The target is a BTB domain-containing protein from Brassica.

Target sequence, which may cover just one domain: MTTQTNVEVFTHGLVKVLKEQWRVDVWLMPSHNNDGDELIAAHKIILAARSKVFATMFESDKIKNWTVHETITLSDLKREELEVFVEFCYAGECMPSEKLKKHAMSLYRASDKYEIPYLRDLCRNHIMSSINASNAVEILELSRLPLDKTLSEFANNYIEFHSSIIFPLDRFRT

Starting binder sequence: SSSSSAAEAQRAELIARLERLQREAVAEKKRNGSAEILVREMRTLEKLLERVEAATGSSSEAARFSAFRRRFLQ

None of these binders was made or tested; all structures and binding outcomes are computed predictions.

## Design 1: R40P

Could R40P boost the binder's affinity for the target? No, it is predicted to reduce binding. Neither this design nor the start can be placed reliably on the target, so contacts offer no explanation. Proline lacks a backbone hydrogen bond donor and may disturb the binder's second helix.

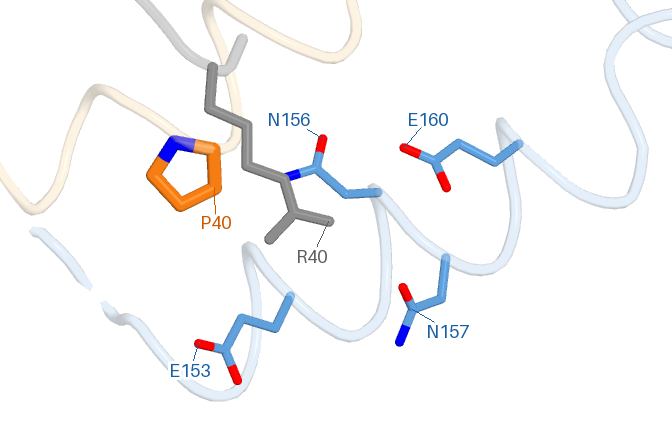
R40P, with the old side chain in gray, the new one in orange, and target E153, N156, N157 and E160 in blue. Dashes in these pictures mark polar contacts in a single prediction; a bond that most other predictions lack is treated as absent in the text.

## Design 2: L45Q

Does L45Q compromise binding? Yes, predicted binding weakens, and the binder's placement remains uncertain. A polar amide may be a poor substitute for hydrophobic leucine at this point in the second helix. The start remains the best design so far.

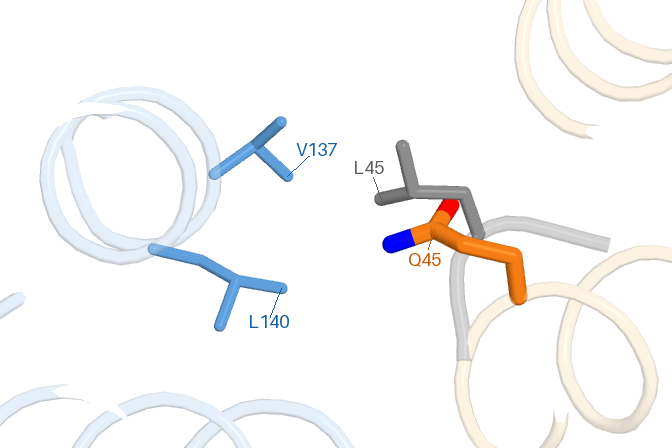
L45Q beside target V137 and L140.

## Design 3: M42A

Is binding lost with M42A? No, a gain is predicted. The binder now takes a well-defined position, although A42, in its second helix, makes no lasting target contact. The benefit may be indirect, with the smaller side chain letting the helices settle differently. M42A is carried forward.

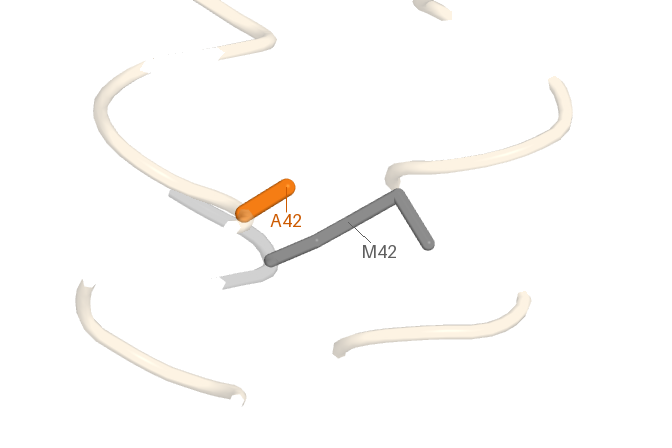
M42A, with no target residue near enough to be drawn.

## Design 4: R40L

Could R40L strengthen binding? No, predicted binding falls sharply. In the best design so far, binder R40 lies against target N156, hydrogen bonds to N157 and forms a salt bridge with E160. Leucine can make neither polar interaction, which may be why the binder no longer finds a clear position.

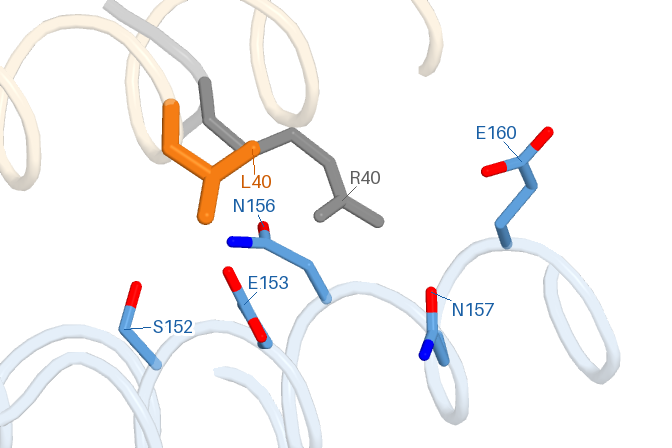
R40L with target N156, N157 and E160.

## Design 5: A7L

Does A7L impair binding? Yes, binding is expected to decline. A7, in the binder's first helix, has no consistent target partner, and with leucine the arrangement of the complex becomes uncertain. The contacts do not explain the loss.

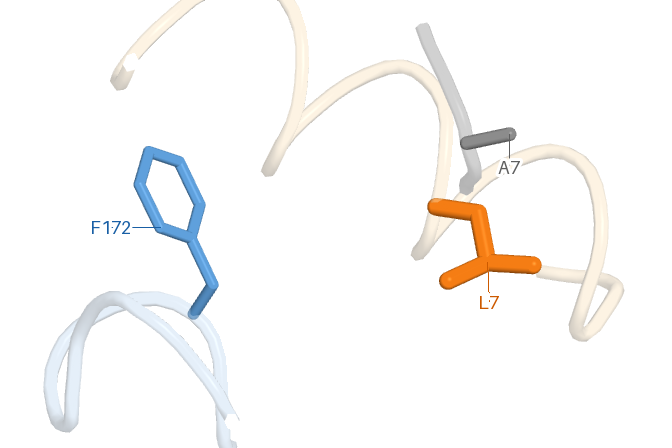
A7L near target F172.

## Design 6: R51S

Is affinity lost with R51S? Yes, predicted affinity drops. From the second helix, binder R51 hydrogen bonds to the backbone of target S163 and rests against S163 and S164. Serine is probably too short to span that gap, and the design has no dependable placement.

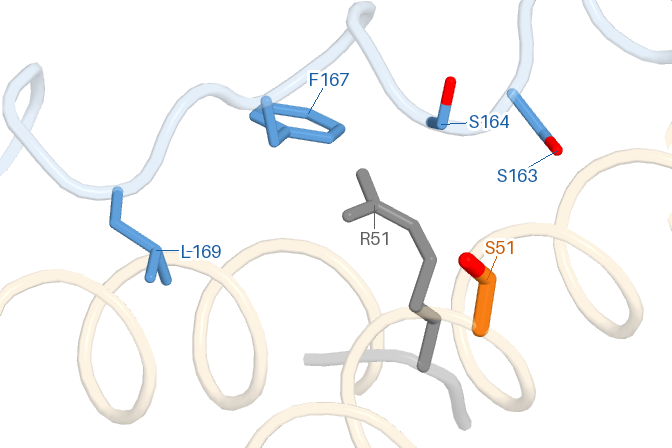
R51S with target S163, S164, F167 and L169.

## Design 7: T44N

Could T44N improve binding? No, a large loss is predicted, along with an uncertain binding position. T44, in the binder's second helix, touches target L140 and I159 while hydrogen bonding to N156. Asparagine remains polar but lacks threonine's methyl group, so it may fit this partly hydrophobic spot poorly.

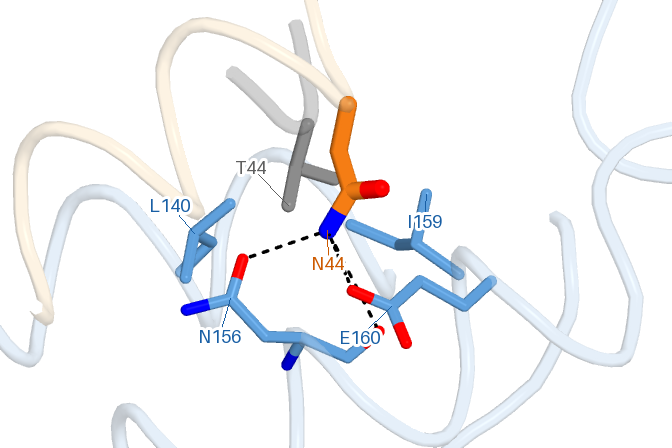
T44N among target L140, N156, I159 and E160.

## Design 8: L21Y

Does L21Y compromise binding? Yes, predicted binding is much weaker. Binder L21, in the first helix, leans against target R144, whereas the tyrosine design cannot be placed with confidence. The larger, rigid ring may crowd that arginine or the binder's own helices.

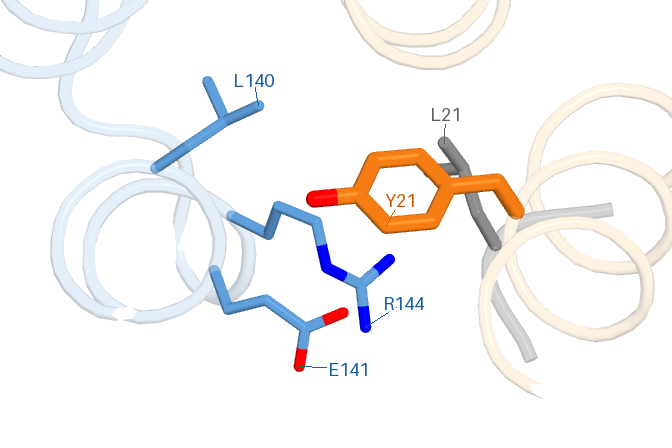
L21Y beside target L140, E141 and R144.

## Design 9: T44Q

Is binding lost with T44Q? Yes, a steep decline is predicted, and no clear complex emerges. Glutamine is longer and more flexible than threonine. Together with T44N, this suggests that the space between target L140, I159 and N156 needs threonine's compact shape as well as a hydrogen bonding group.

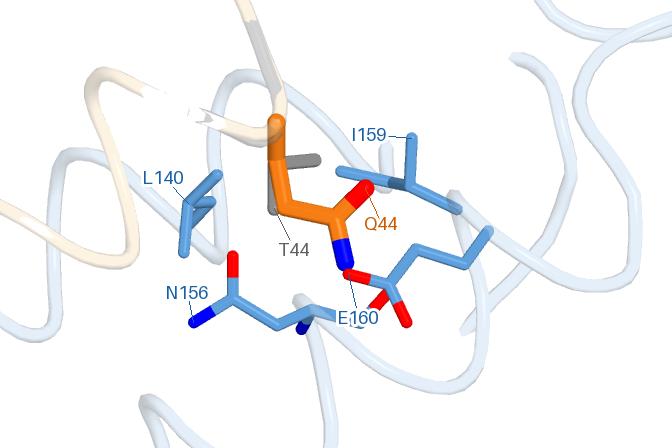
T44Q laid onto the earlier design's pose, with target L140, N156, I159 and E160.

## Design 10: S4D and A55E

Could S4D and A55E together boost affinity? No, predicted binding stays about level. Binder positions 4 and 55, in the first and second helices respectively, make no sustained target contact before or after. The added negative charges probably face solvent. Neither change is kept.

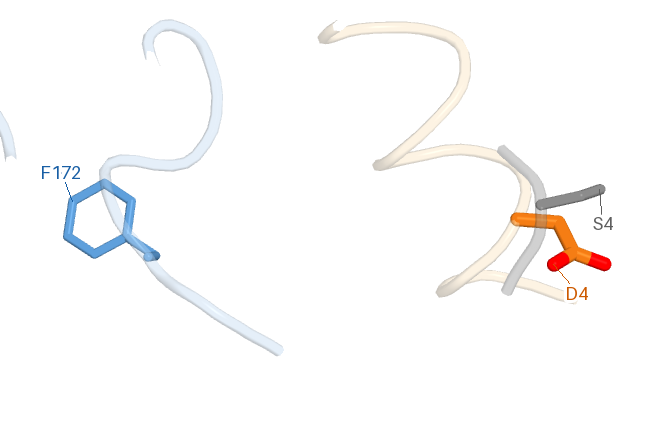
S4D near target F172.

## Design 11: L38E

Does L38E weaken binding? Yes, the predicted loss is large. L38, in the binder's second helix, lies against target R144. Glutamate might seem a natural partner for arginine, yet the binder's position becomes unreliable. Leucine may instead supply useful nonpolar contact along the arginine side chain.

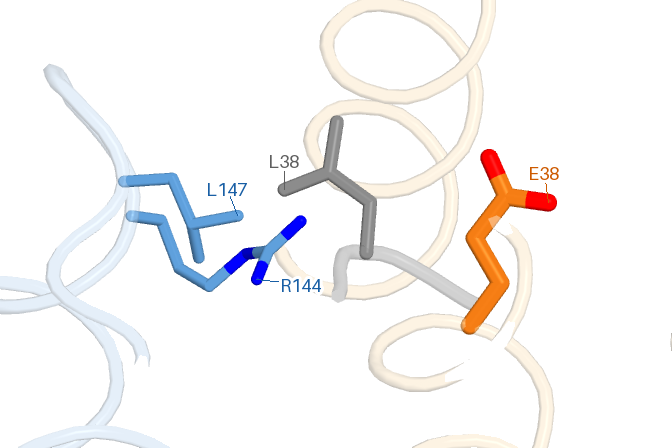
L38E with target R144 and L147.

## Design 12: E24M and L45V

Is binding lost with E24M and L45V? Yes, modelled binding drops greatly, leaving no well-defined complex. Binder E24, in the first helix, forms a salt bridge with target R144, and binder L45 touches target L140. Methionine removes the charge and valine shortens the hydrophobic reach, so either or both could be responsible.

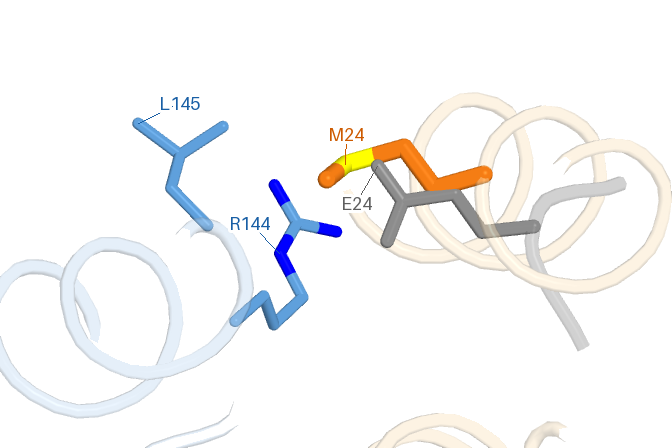
E24M beside target R144 and L145.

## Design 13: E41N

Could E41N raise affinity? Yes, a large gain is predicted. E41, in the binder's second helix, contacts target L140 and forms a salt bridge with R144. N41 gives up that bridge but stays against target L140, hydrogen bonding to its backbone and to S143, S152 and N156. The shorter, neutral amide can both donate and accept hydrogen bonds, which likely suits this polar pocket.

Elsewhere, binder R17 gains contact with target E141, and binder R20 and E24 settle against target R144. Binder L21 and L48 lose touch with target R144 and S163, respectively. E41N joins M42A in the best design so far.

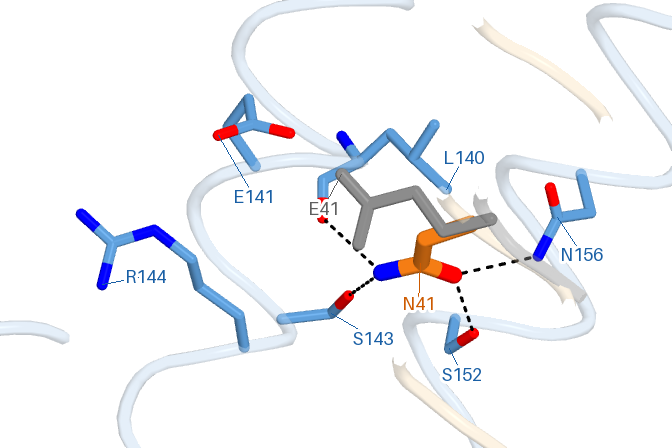
E41N among target L140, S143, R144, S152 and N156.

## Design 14: E28K and R51L

Do E28K and R51L compromise binding? Yes, it is predicted to suffer badly. Binder position 28, in the first helix, still touches target L147, and position 51 still touches target S163, now joined by binder L48. These contacts do not account for the loss. Altered charge may matter, but the two changes cannot be separated.

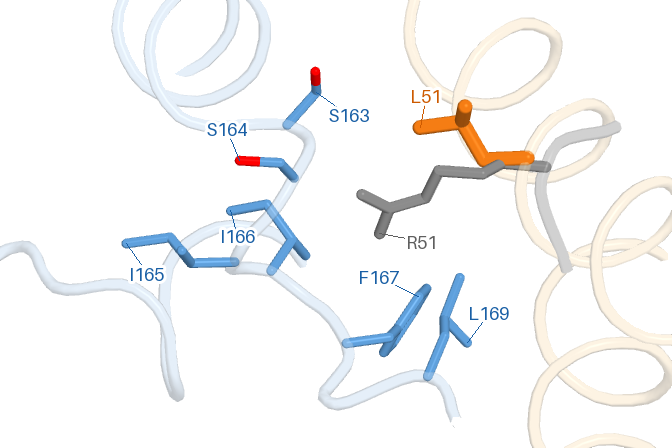
R51L with target S163, S164, F167 and L169.

## Design 15: I37D

Is affinity lost with I37D? Yes, computed affinity falls steeply. I37, in the binder's second helix, rests against target L147 and K149, while aspartate keeps only L147. Binder E28 and L38 also lose contact with target L147, as does binder R20 with target R144. Despite the nearby lysine, this patch seems to prefer a hydrophobic side chain that supports the surrounding packing.

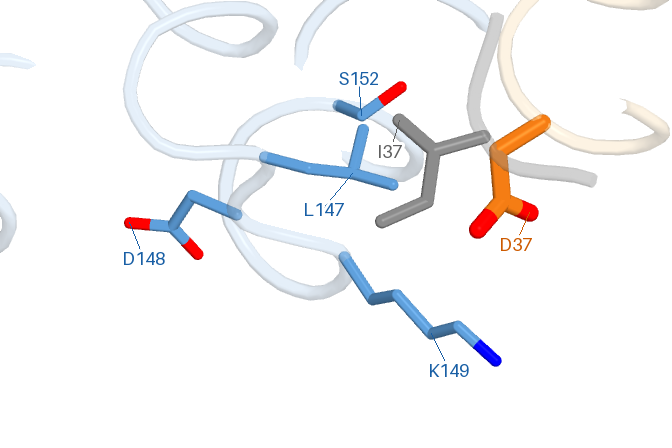
I37D beside target L147, D148, K149 and S152.

## Design 16: T44F

Could T44F tighten binding? No, much weaker binding is predicted, with no trustworthy placement. Phenylalanine is hydrophobic like target L140 and I159, but it cannot replace the hydrogen bond to target N156 and is probably too bulky. All three replacements point to a need for threonine's small size and mixed chemistry.

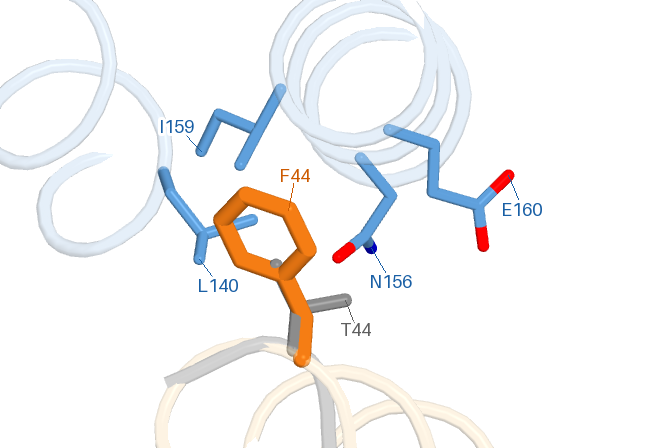
T44F laid onto the earlier design's pose, with target L140, N156, I159 and E160.

## Design 17: A6E and Q10F

Do A6E and Q10F impair binding? No, they are predicted to strengthen it. Both lie in the binder's first helix. Where A6 has no regular partner, E6 forms a salt bridge with target R171 and touches F172. Binder F10 keeps glutamine's contact with target F167 and adds V137. Charge pairing and broader hydrophobic cover could both help, though neither change is tried alone.

Binder A7, L21 and T44 gain packing against target F167, R144 and N156, respectively. Binder L14 and L48 part from target F167 and I159, and binder N41 loses its hydrogen bond to the target L140 backbone. Both changes are carried forward.

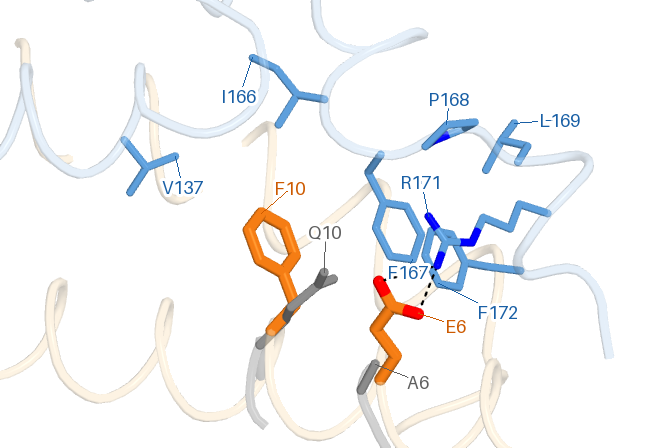
Q10F and A6E with target V137, F167, R171 and F172.

## Design 18: R20K and V52F

Is binding lost with R20K and V52F? Yes, a large decline is expected. In the first helix, binder K20 keeps arginine's salt bridge with target E141 and remains against the like-charged R144. In the second, binder F52 touches target F167 just as valine does. However, binder R51 loses its packing and backbone hydrogen bond with target F167, and binder E28 leaves target L147. The new ring may displace R51, but R20K could also contribute.

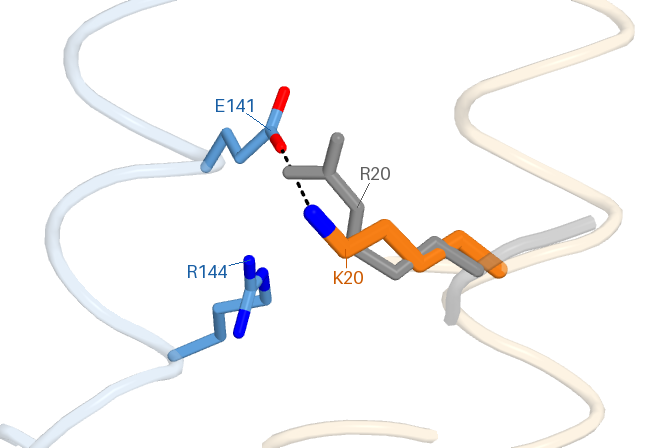
R20K beside target E141 and R144.

## What the predictions favor

The best overall is design 17, which carries A6E, Q10F, E41N and M42A and is predicted to bind far better than the start.

Final binder sequence: SSSSSEAEAFRAELIARLERLQREAVAEKKRNGSAEILVRNARTLEKLLERVEAATGSSSEAARFSAFRRRFLQ

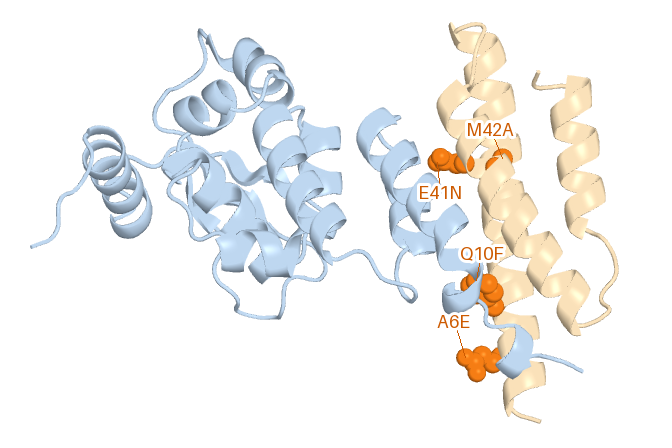
The final complex, with the target in pale blue, the binder in pale orange and side chains that differ from the start as orange spheres.

At the center of the interface, the predictions favor compact side chains that can hydrogen bond: asparagine at binder position 41 for target S143, S152 and N156, and threonine at 44 for target L140, N156, I159 and E160. Nearby, alanine is preferred to methionine at binder position 42.

Around this center, they favor aliphatic side chains at binder positions 21, 37, 38 and 45, covering target V137, L140, R144, L147 and K149. Arginine suits binder position 40, reaching target N157 and E160, and position 51, reaching the target backbone at S163 and F167. The first helix adds salt bridges from R17 and R20 to target E141, and from E24 to target R144. Binder E6 and F10, favored as a pair, add contacts with target V137, R171 and F172.

The predictions argue against acidic residues at binder positions 37 and 38, larger residues at 7, 21 and 44, glutamine at 45, and giving up the arginines at 40 and 51. They also disfavor the pairs E24M with L45V, E28K with R51L, and R20K with V52F. A nearby positive charge on this target is not reason enough to add a negative one, since packing and hydrogen bond fit appear to matter more at several positions.